The surface covered by this binder consisted of a helix face and the edge of a neighbouring sheet. The target was a predicted HicB-family nuclease of the RNase H fold from Acidaminococcaceae, possibly one domain of it, and the binder was a nanobody, numbered sequentially here.

Target sequence: MKDINFYMNLDYPYEITPEEDSGYHAEIPLLPGCIAHGETEEEALQYLNVAKCEWISGMLERHIPIPQPPYKVISVSHNWKRTGR

Starting nanobody: QVQLQESGGGLVQTGGSLRLSCKASGRTFSTYGFAWSRQAPGKQREFVASIFRTTGFKYYSGSVKGRFTVSRDNAKETVYLQMNDLKPEDSAVYYCAAYDGGAVIGRPEHYKYWGRGTQVTVSS

Here is the predicted structure of the unmutated complex.
Amino acid sequence: MKDINFYMNLDYPYEITPEEDSGYHAEIPLLPGCIAHGETEEEALQYLNVAKCEWISGMLERHIPIPQPPYKVISVSHNWKRTGR
Amino acid sequence: QVQLQESGGGLVQTGGSLRLSCKASGRTFSTYGFAWSRQAPGKQREFVASIFRTTGFKYYSGSVKGRFTVSRDNAKETVYLQMNDLKPEDSAVYYCAAYDGGAVIGRPEHYKYWGRGTQVTVSS
């Protein structure tokens, strides 16, 4: 069974943009309504992660299917980079 | 659909306290996240505080952090805003708001359902 940790570890694309008056808007388009604001980029992303946890937890509680991000092509360079051992 | 009704507003002196209530009617209370916003005359509506449905995470605007506390009581289908150490700049109409199917920290344009508001006036 896929749990909260499974989804929280998936690489969901996000968007972050500066607001006109102050701070930053962040959202995860694949998770409609998963949105956060912060005064810095780091704060906005931190709050986006909190919103992601709430979003996913709510769907799991209600047994509603959760969209997964697009699959990434695994390459030899990724494995080589990790072993840059 | 959720209907929201705020109460508990009034006139209070600087340094005083008020507790606002937002009664949500409808069978879907448990599916909503809630927020408080406020609007002073001639100003845009601004975010005050929110509380998540599932995790219970609470978020506050910088102007009220440390003075206001948001909470929810699922059994009574009610959201609260405890306001302490009130200042004249806190004077506004306070609105309860709700959203479904999401998880929002921040700006009021993301909330779909709004109450009619309750007036808070803080005198010097």

At the outset, CDR2 lay along the target's helix from Tyr47 to Arg62, while CDR3 paired its backbone with target Gly33, Ile35 and His37. Structures and binding outcomes alike were computed, not measured. Each candidate was made from, and compared with, the baseline, meaning the best design up to that point.

## Candidate 1: p.Thr54Ile

The predicted effect of p.Thr54Ile on binding, judged against the baseline, was an improvement. In CDR2, isoleucine gave up threonine's side-chain hydrogen bond to target Glu54 but kept the backbone one, and packed against that glutamate as well as Ser57 and Gly58. Nonpolar coverage of the helix apparently outweighed the lost bond. Binder Arg107 also gained a salt bridge to target Glu19. The substitution was kept.

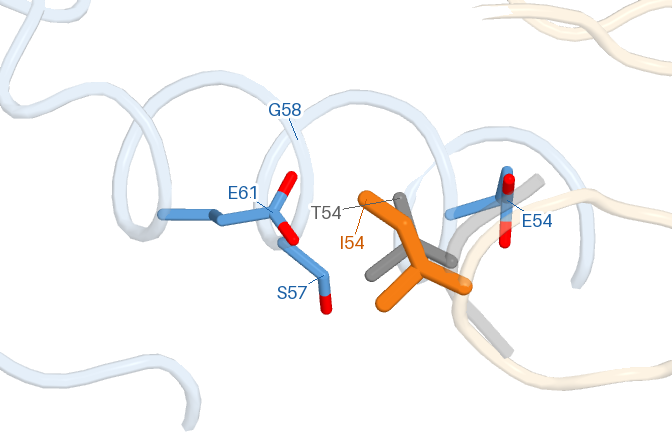
Binder p.Thr54Ile near target Glu54, Ser57, Gly58 and Glu61, with the old side chain gray, the new one orange and target residues blue. Only one of the repeated predictions is pictured each time, with dashes for its possible hydrogen bonds; the discussion ignores those that don't recur across predictions.

## Candidate 2: p.Val104Ile

The p.Val104Ile variant was predicted to bind the target more strongly than the baseline. Both side chains at this CDR3 position only grazed target Gly33 and Ile35, so the contacts did not explain the gain. Ile104 was carried forward.

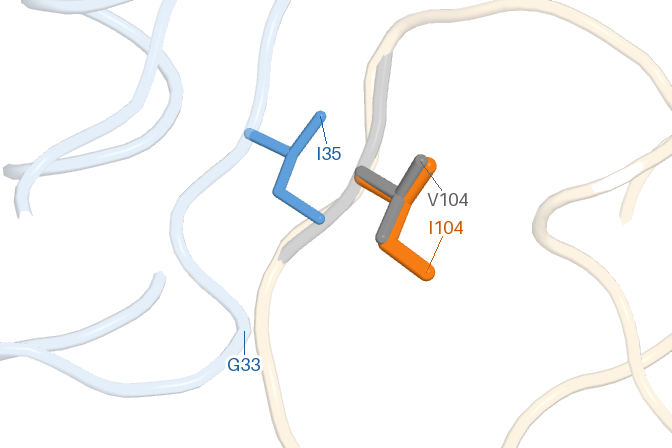
Binder p.Val104Ile beside target Gly33 and Ile35.

## Candidate 3: p.Gly102Ala

One would have expected p.Gly102Ala to bind more weakly than the baseline. The CDR3 glycine had brushed target Pro32, Gly33 and Trp55, whereas alanine rested against Gly33 alone. Binder Arg107 moved toward target His25 and Ile35, losing its contact with Glu19 and a hydrogen bond to Ser22. The added methyl may have disturbed the loop in this arrangement, and glycine stayed.

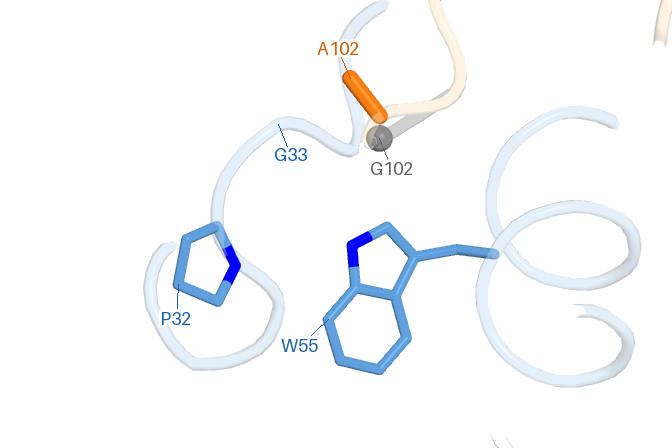
Binder p.Gly102Ala near target Pro32, Gly33 and Trp55.

## Candidate 4: p.Tyr59Arg

For p.Tyr59Arg, the prediction was a large regression from the baseline. Arginine still lay against target Tyr47, as the CDR2 tyrosine had. A flexible, charged chain was probably a poor replacement for a ring beside another ring. It was discarded.

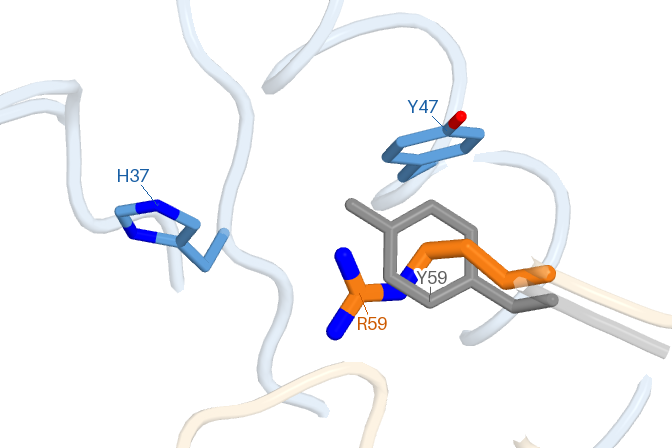
Binder p.Tyr59Arg with target His37 and Tyr47.

## Candidate 5: p.Phe52Leu + p.Arg53Tyr + p.Gly102Asn

Together, p.Phe52Leu + p.Arg53Tyr + p.Gly102Asn were expected to lower affinity sharply. In CDR2, Leu52 touched target Glu54 but lost phenylalanine's reach to Val50 and Ala51. Tyr53 kept a backbone hydrogen bond to Glu54 and removed a like-charge pairing with target Arg62, but forfeited the salt bridge to Glu61. In CDR3, Asn102 settled against target Gly33. The cost could not be assigned to any one substitution, and none was kept.

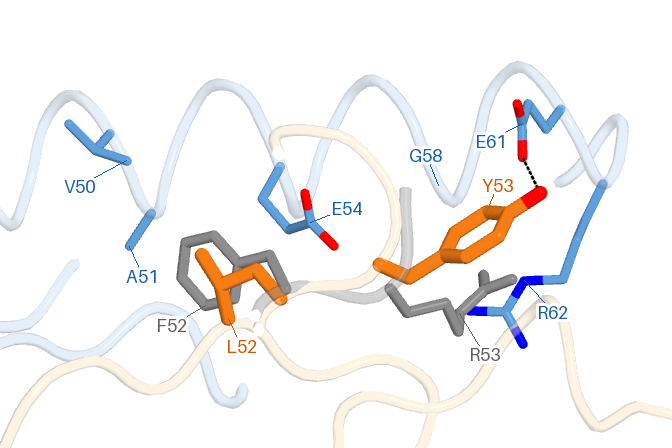
Binder p.Phe52Leu and p.Arg53Tyr along target Val50, Ala51, Glu54, Glu61 and Arg62.

## Candidate 6: p.Thr55Ala + p.Phe57His + p.Gly106Tyr

The p.Thr55Ala + p.Phe57His + p.Gly106Tyr variant performed far worse than the baseline in the modelling, which found no reliable placement for it. The substitutions removed a CDR2 hydroxyl bonded to target Glu54, put a more polar ring where Phe57 had covered target Tyr47 and Val50, and added CDR3 bulk near target His37. Any could have contributed, and all were dropped.

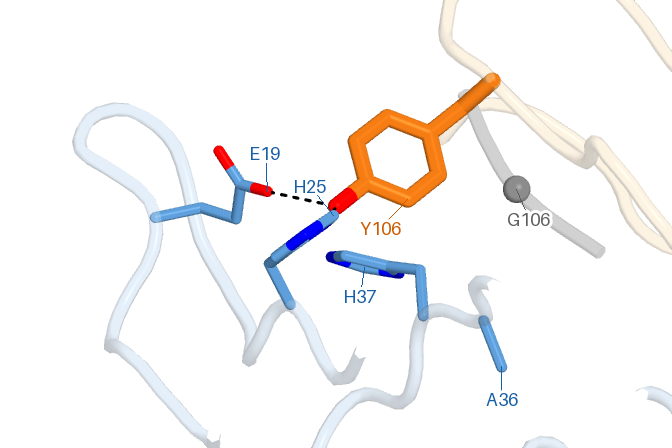
Binder p.Gly106Tyr near target Glu19, His25, Ala36 and His37.

## Candidate 7: p.Tyr59Asp

The computed effect of p.Tyr59Asp on binding was a large reduction from the baseline. The nanobody shifted, and position 59 left target Tyr47 to touch Ala36 and hydrogen-bond with His37. Framework contacts appeared, including a salt bridge from binder Lys65 to target Glu43, but binder Ala103 lost its backbone pairing with target Gly33 and Ile35. The new polar contacts apparently could not compensate, so tyrosine remained.

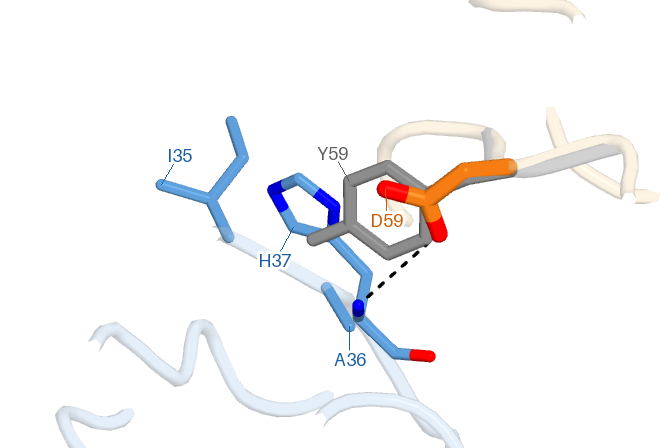
Binder p.Tyr59Asp near target Ile35, Ala36 and His37, with the old binder laid onto the new pose.

## Candidate 8: p.Phe52Arg

The p.Phe52Arg variant was predicted to bind far less strongly than the baseline. Phenylalanine had covered target Val50, Ala51 and Glu54, but with arginine no dependable complex emerged. Despite the nearby glutamate, this largely nonpolar patch seemed unsuited to a charge. The baseline stood.

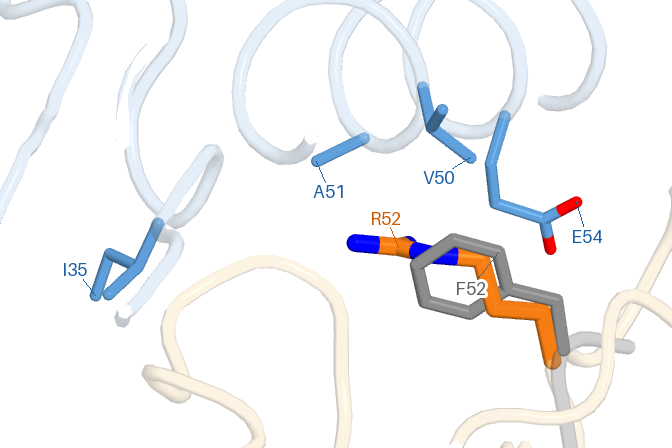
Binder p.Phe52Arg near target Ile35, Val50, Ala51 and Glu54, with the variant laid onto the earlier pose.

## Candidate 9: p.His110Tyr

One would have expected p.His110Tyr to bind more tightly than the baseline. The CDR3 histidine had touched only target Ile35, while tyrosine also reached His25. Binder Arg107 came to rest on both, trading its hydrogen bond to target Ser22 for one to His25. Broader coverage of the sheet plausibly helped, and Tyr110 joined the baseline.

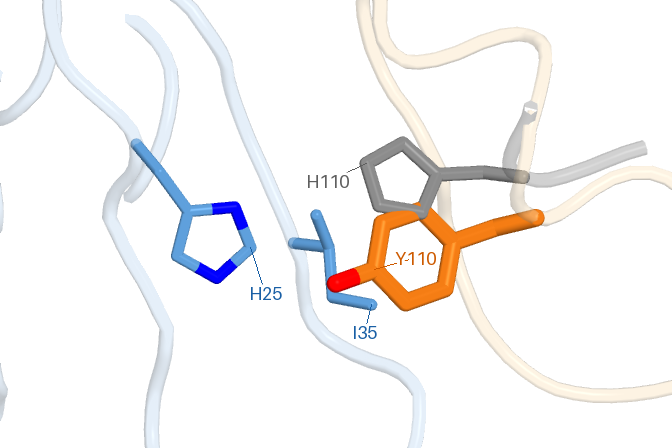
Binder p.His110Tyr beside target His25 and Ile35.

## Candidate 10: p.Tyr32Phe + p.Gly102Ala + p.Ile105Thr

For p.Tyr32Phe + p.Gly102Ala + p.Ile105Thr, the prediction was an improvement on the baseline. Position 32, in CDR1, had no lasting target contact before or after, but CDR3 slipped by one residue. Ala102 took Ala103's place against target Ala51, Glu54 and Trp55, pairing its backbone with Ile35. Ile104 inherited Ile105's backbone bonds to target Ile35 and His37 and its packing on Ala36, Tyr47 and Val50. Thr105 now lay on Ile35 and His37, hydrogen-bonding to the latter.

Alanine at 102 had been unfavourable alone, so its value apparently depended on the new register. No single substitution could be credited, and all were carried forward.

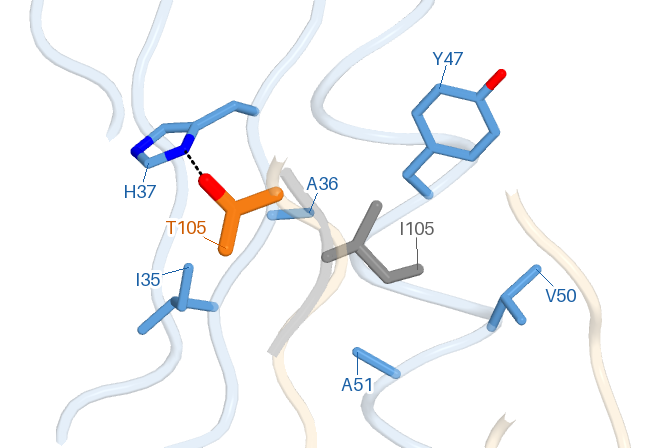
Binder p.Ile105Thr with target Ile35, Ala36, His37, Tyr47, Val50 and Ala51.

## Candidate 11: p.Ile54His + p.Ala102Trp + p.Ile104Trp

The combination p.Ile54His + p.Ala102Trp + p.Ile104Trp was expected to lower affinity greatly, and its position on the target was uncertain. Histidine replaced nonpolar packing on the helix, while tryptophans replaced the CDR3 side chains fitted between the target's helix and strand. Crowding was a likely, though unisolated, cause. The set was discarded.

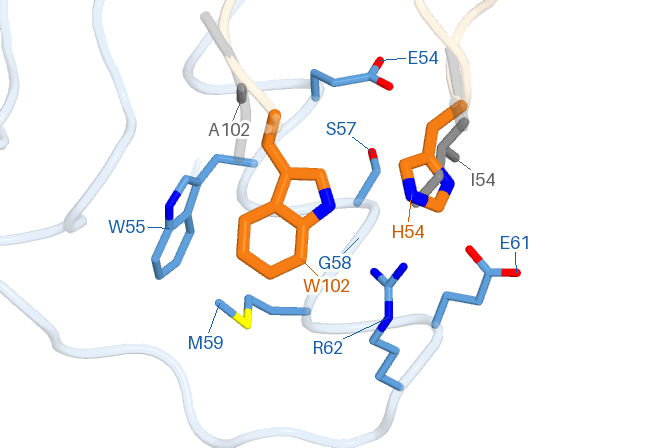
Binder p.Ile54His and p.Ala102Trp near target Glu54, Trp55, Ser57, Gly58 and Arg62.

## Candidate 12: p.Ser30Trp + p.Phe57Ala + p.Arg107Asn

The p.Ser30Trp + p.Phe57Ala + p.Arg107Asn variant performed far worse than the baseline computationally, with no trustworthy docking arrangement. Ser30, in CDR1, had made no regular contact. However, Phe57 had covered target Tyr47 and Val50, and Arg107 had touched target His37 and formed a salt bridge with Glu19. Losing the ring, the charge or both may have mattered. Nothing was retained.

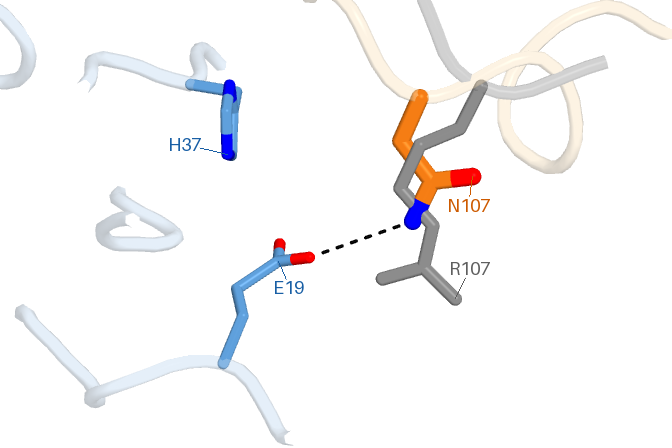
Binder p.Arg107Asn near target Glu19 and His37.

## Candidate 13: p.Tyr99Thr

The predicted effect of p.Tyr99Thr on binding, relative to the baseline, was a reduction. Neither side chain consistently touched the target, yet binder Thr105 and Arg107 both lost hold of target His37. Tyr99 may have supported the shape of CDR3, and it stayed.

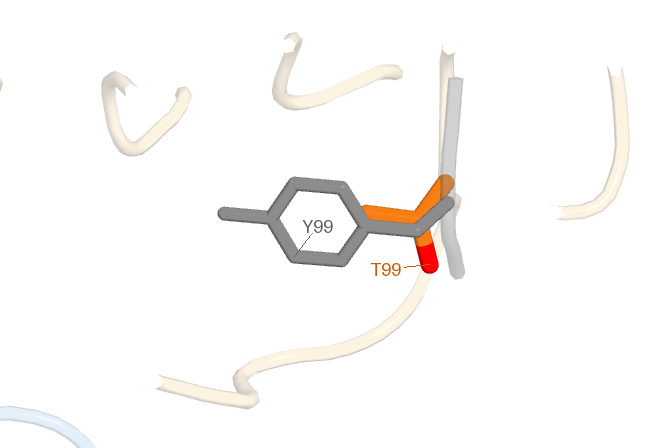
Binder p.Tyr99Thr, with no target residue close enough to be drawn.

## Candidate 14: p.Tyr110Phe

The p.Tyr110Phe variant was modelled as binding less strongly than the baseline. Tyrosine by now touched target Ile35 and His37, whereas phenylalanine kept only Ile35. The hydroxyl seemed to extend the ring's reach, although it made no identified hydrogen bond to the target. Tyrosine was retained.

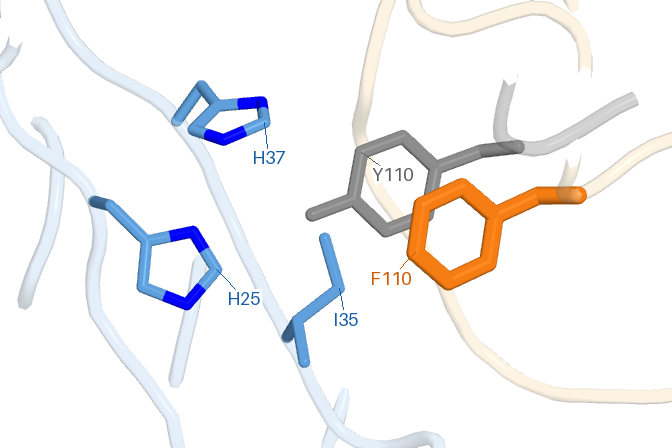
Binder p.Tyr110Phe beside target His25, Ile35 and His37.

## Candidate 15: p.Phe52Asp

One would have expected p.Phe52Asp to bind far more weakly than the baseline, and no convincing complex was obtained. Aspartate removed the ring from target Val50 and Ala51 and would have brought negative charge near Glu54. Since arginine had also fared badly, the site appeared to favour a nonpolar surface over either charge. Phe52 stayed.

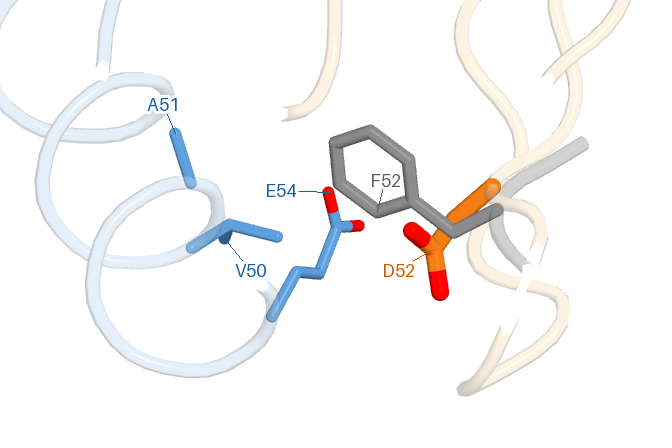
Binder p.Phe52Asp near target Val50, Ala51 and Glu54.

## Candidate 16: p.Tyr59Leu

For p.Tyr59Leu, the prediction was a steep regression from the baseline. Leucine still touched target Tyr47, and binder Ile104 even gained contact with target Ala51. Taken with arginine and aspartate, this suggested that tyrosine's shape or aromatic character mattered beyond hydrophobicity alone. Leucine was dropped.

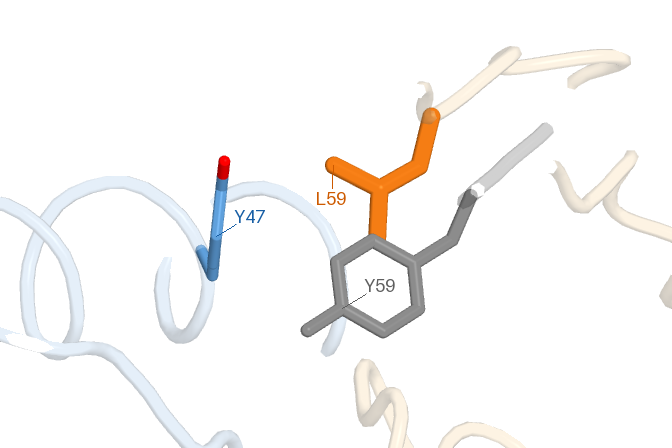
Binder p.Tyr59Leu beside target Tyr47.

## Candidate 17: p.Ile104Leu

In the binder, p.Ile104Leu was expected to lower affinity greatly. Leucine preserved the backbone pairing and the packing on target Ala36 and Tyr47, but missed Val50. Binder Thr105 also lost target His37, and binder Thr55 lost target Cys53. The isomers differ in where they branch, so isoleucine's branch near the backbone probably fitted better. It remained.

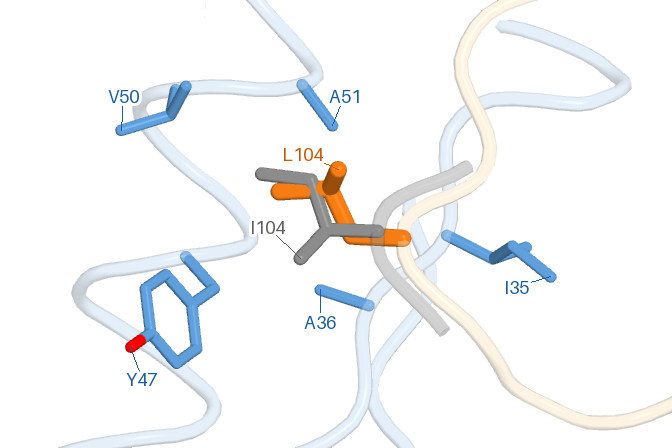
Binder p.Ile104Leu among target Ile35, Ala36, Tyr47, Val50 and Ala51.

## The resulting design and the target's preferences

The best design overall was candidate 10, carrying p.Tyr32Phe + p.Thr54Ile + p.Gly102Ala + p.Val104Ile + p.Ile105Thr + p.His110Tyr. Its interface was modelled with confidence, and its predicted binding was far better than the starting nanobody's.

Final nanobody: QVQLQESGGGLVQTGGSLRLSCKASGRTFSTFGFAWSRQAPGKQREFVASIFRITGFKYYSGSVKGRFTVSRDNAKETVYLQMNDLKPEDSAVYYCAAYDGAAITGRPEYYKYWGRGTQVTVSS

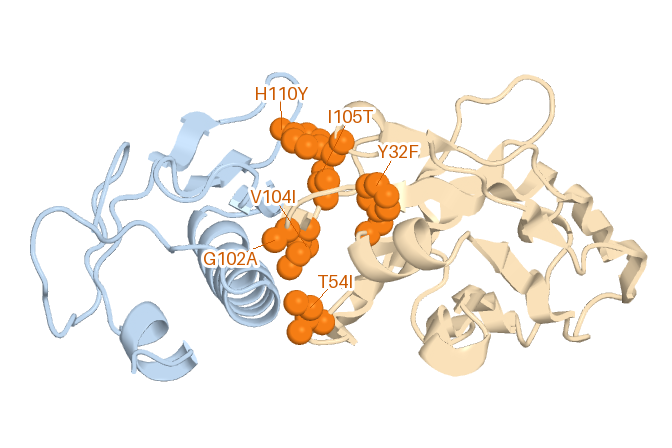
The whole final complex, with the target pale blue, the binder pale orange and side chains differing from the start as orange spheres.

Along the target's helix, the predictions favoured aromatic binder residues, Phe52 over Val50 and Ala51 and Tyr59 against Tyr47, with nonpolar Ile54 over Ser57 and Gly58. Binder Phe57, Thr55 and Arg53 added packing, hydrogen bonding to target Glu54 and a salt bridge to Glu61, respectively, although none was tested alone.

At the sheet, they favoured a CDR3 backbone paired with target Ile35 and His37, with small Ala102 and β-branched Ile104 facing the helix. Binder Thr105, Arg107 and Tyr110 gathered around target His37, the arginine also reaching Glu19, while Tyr99 seemed to support the loop. The changes to avoid, by these predictions, were charge at binder position 52, loss of the tyrosine at 59, 99 or 110, leucine at 104 and, less certainly, bulky side chains between the helix and strand.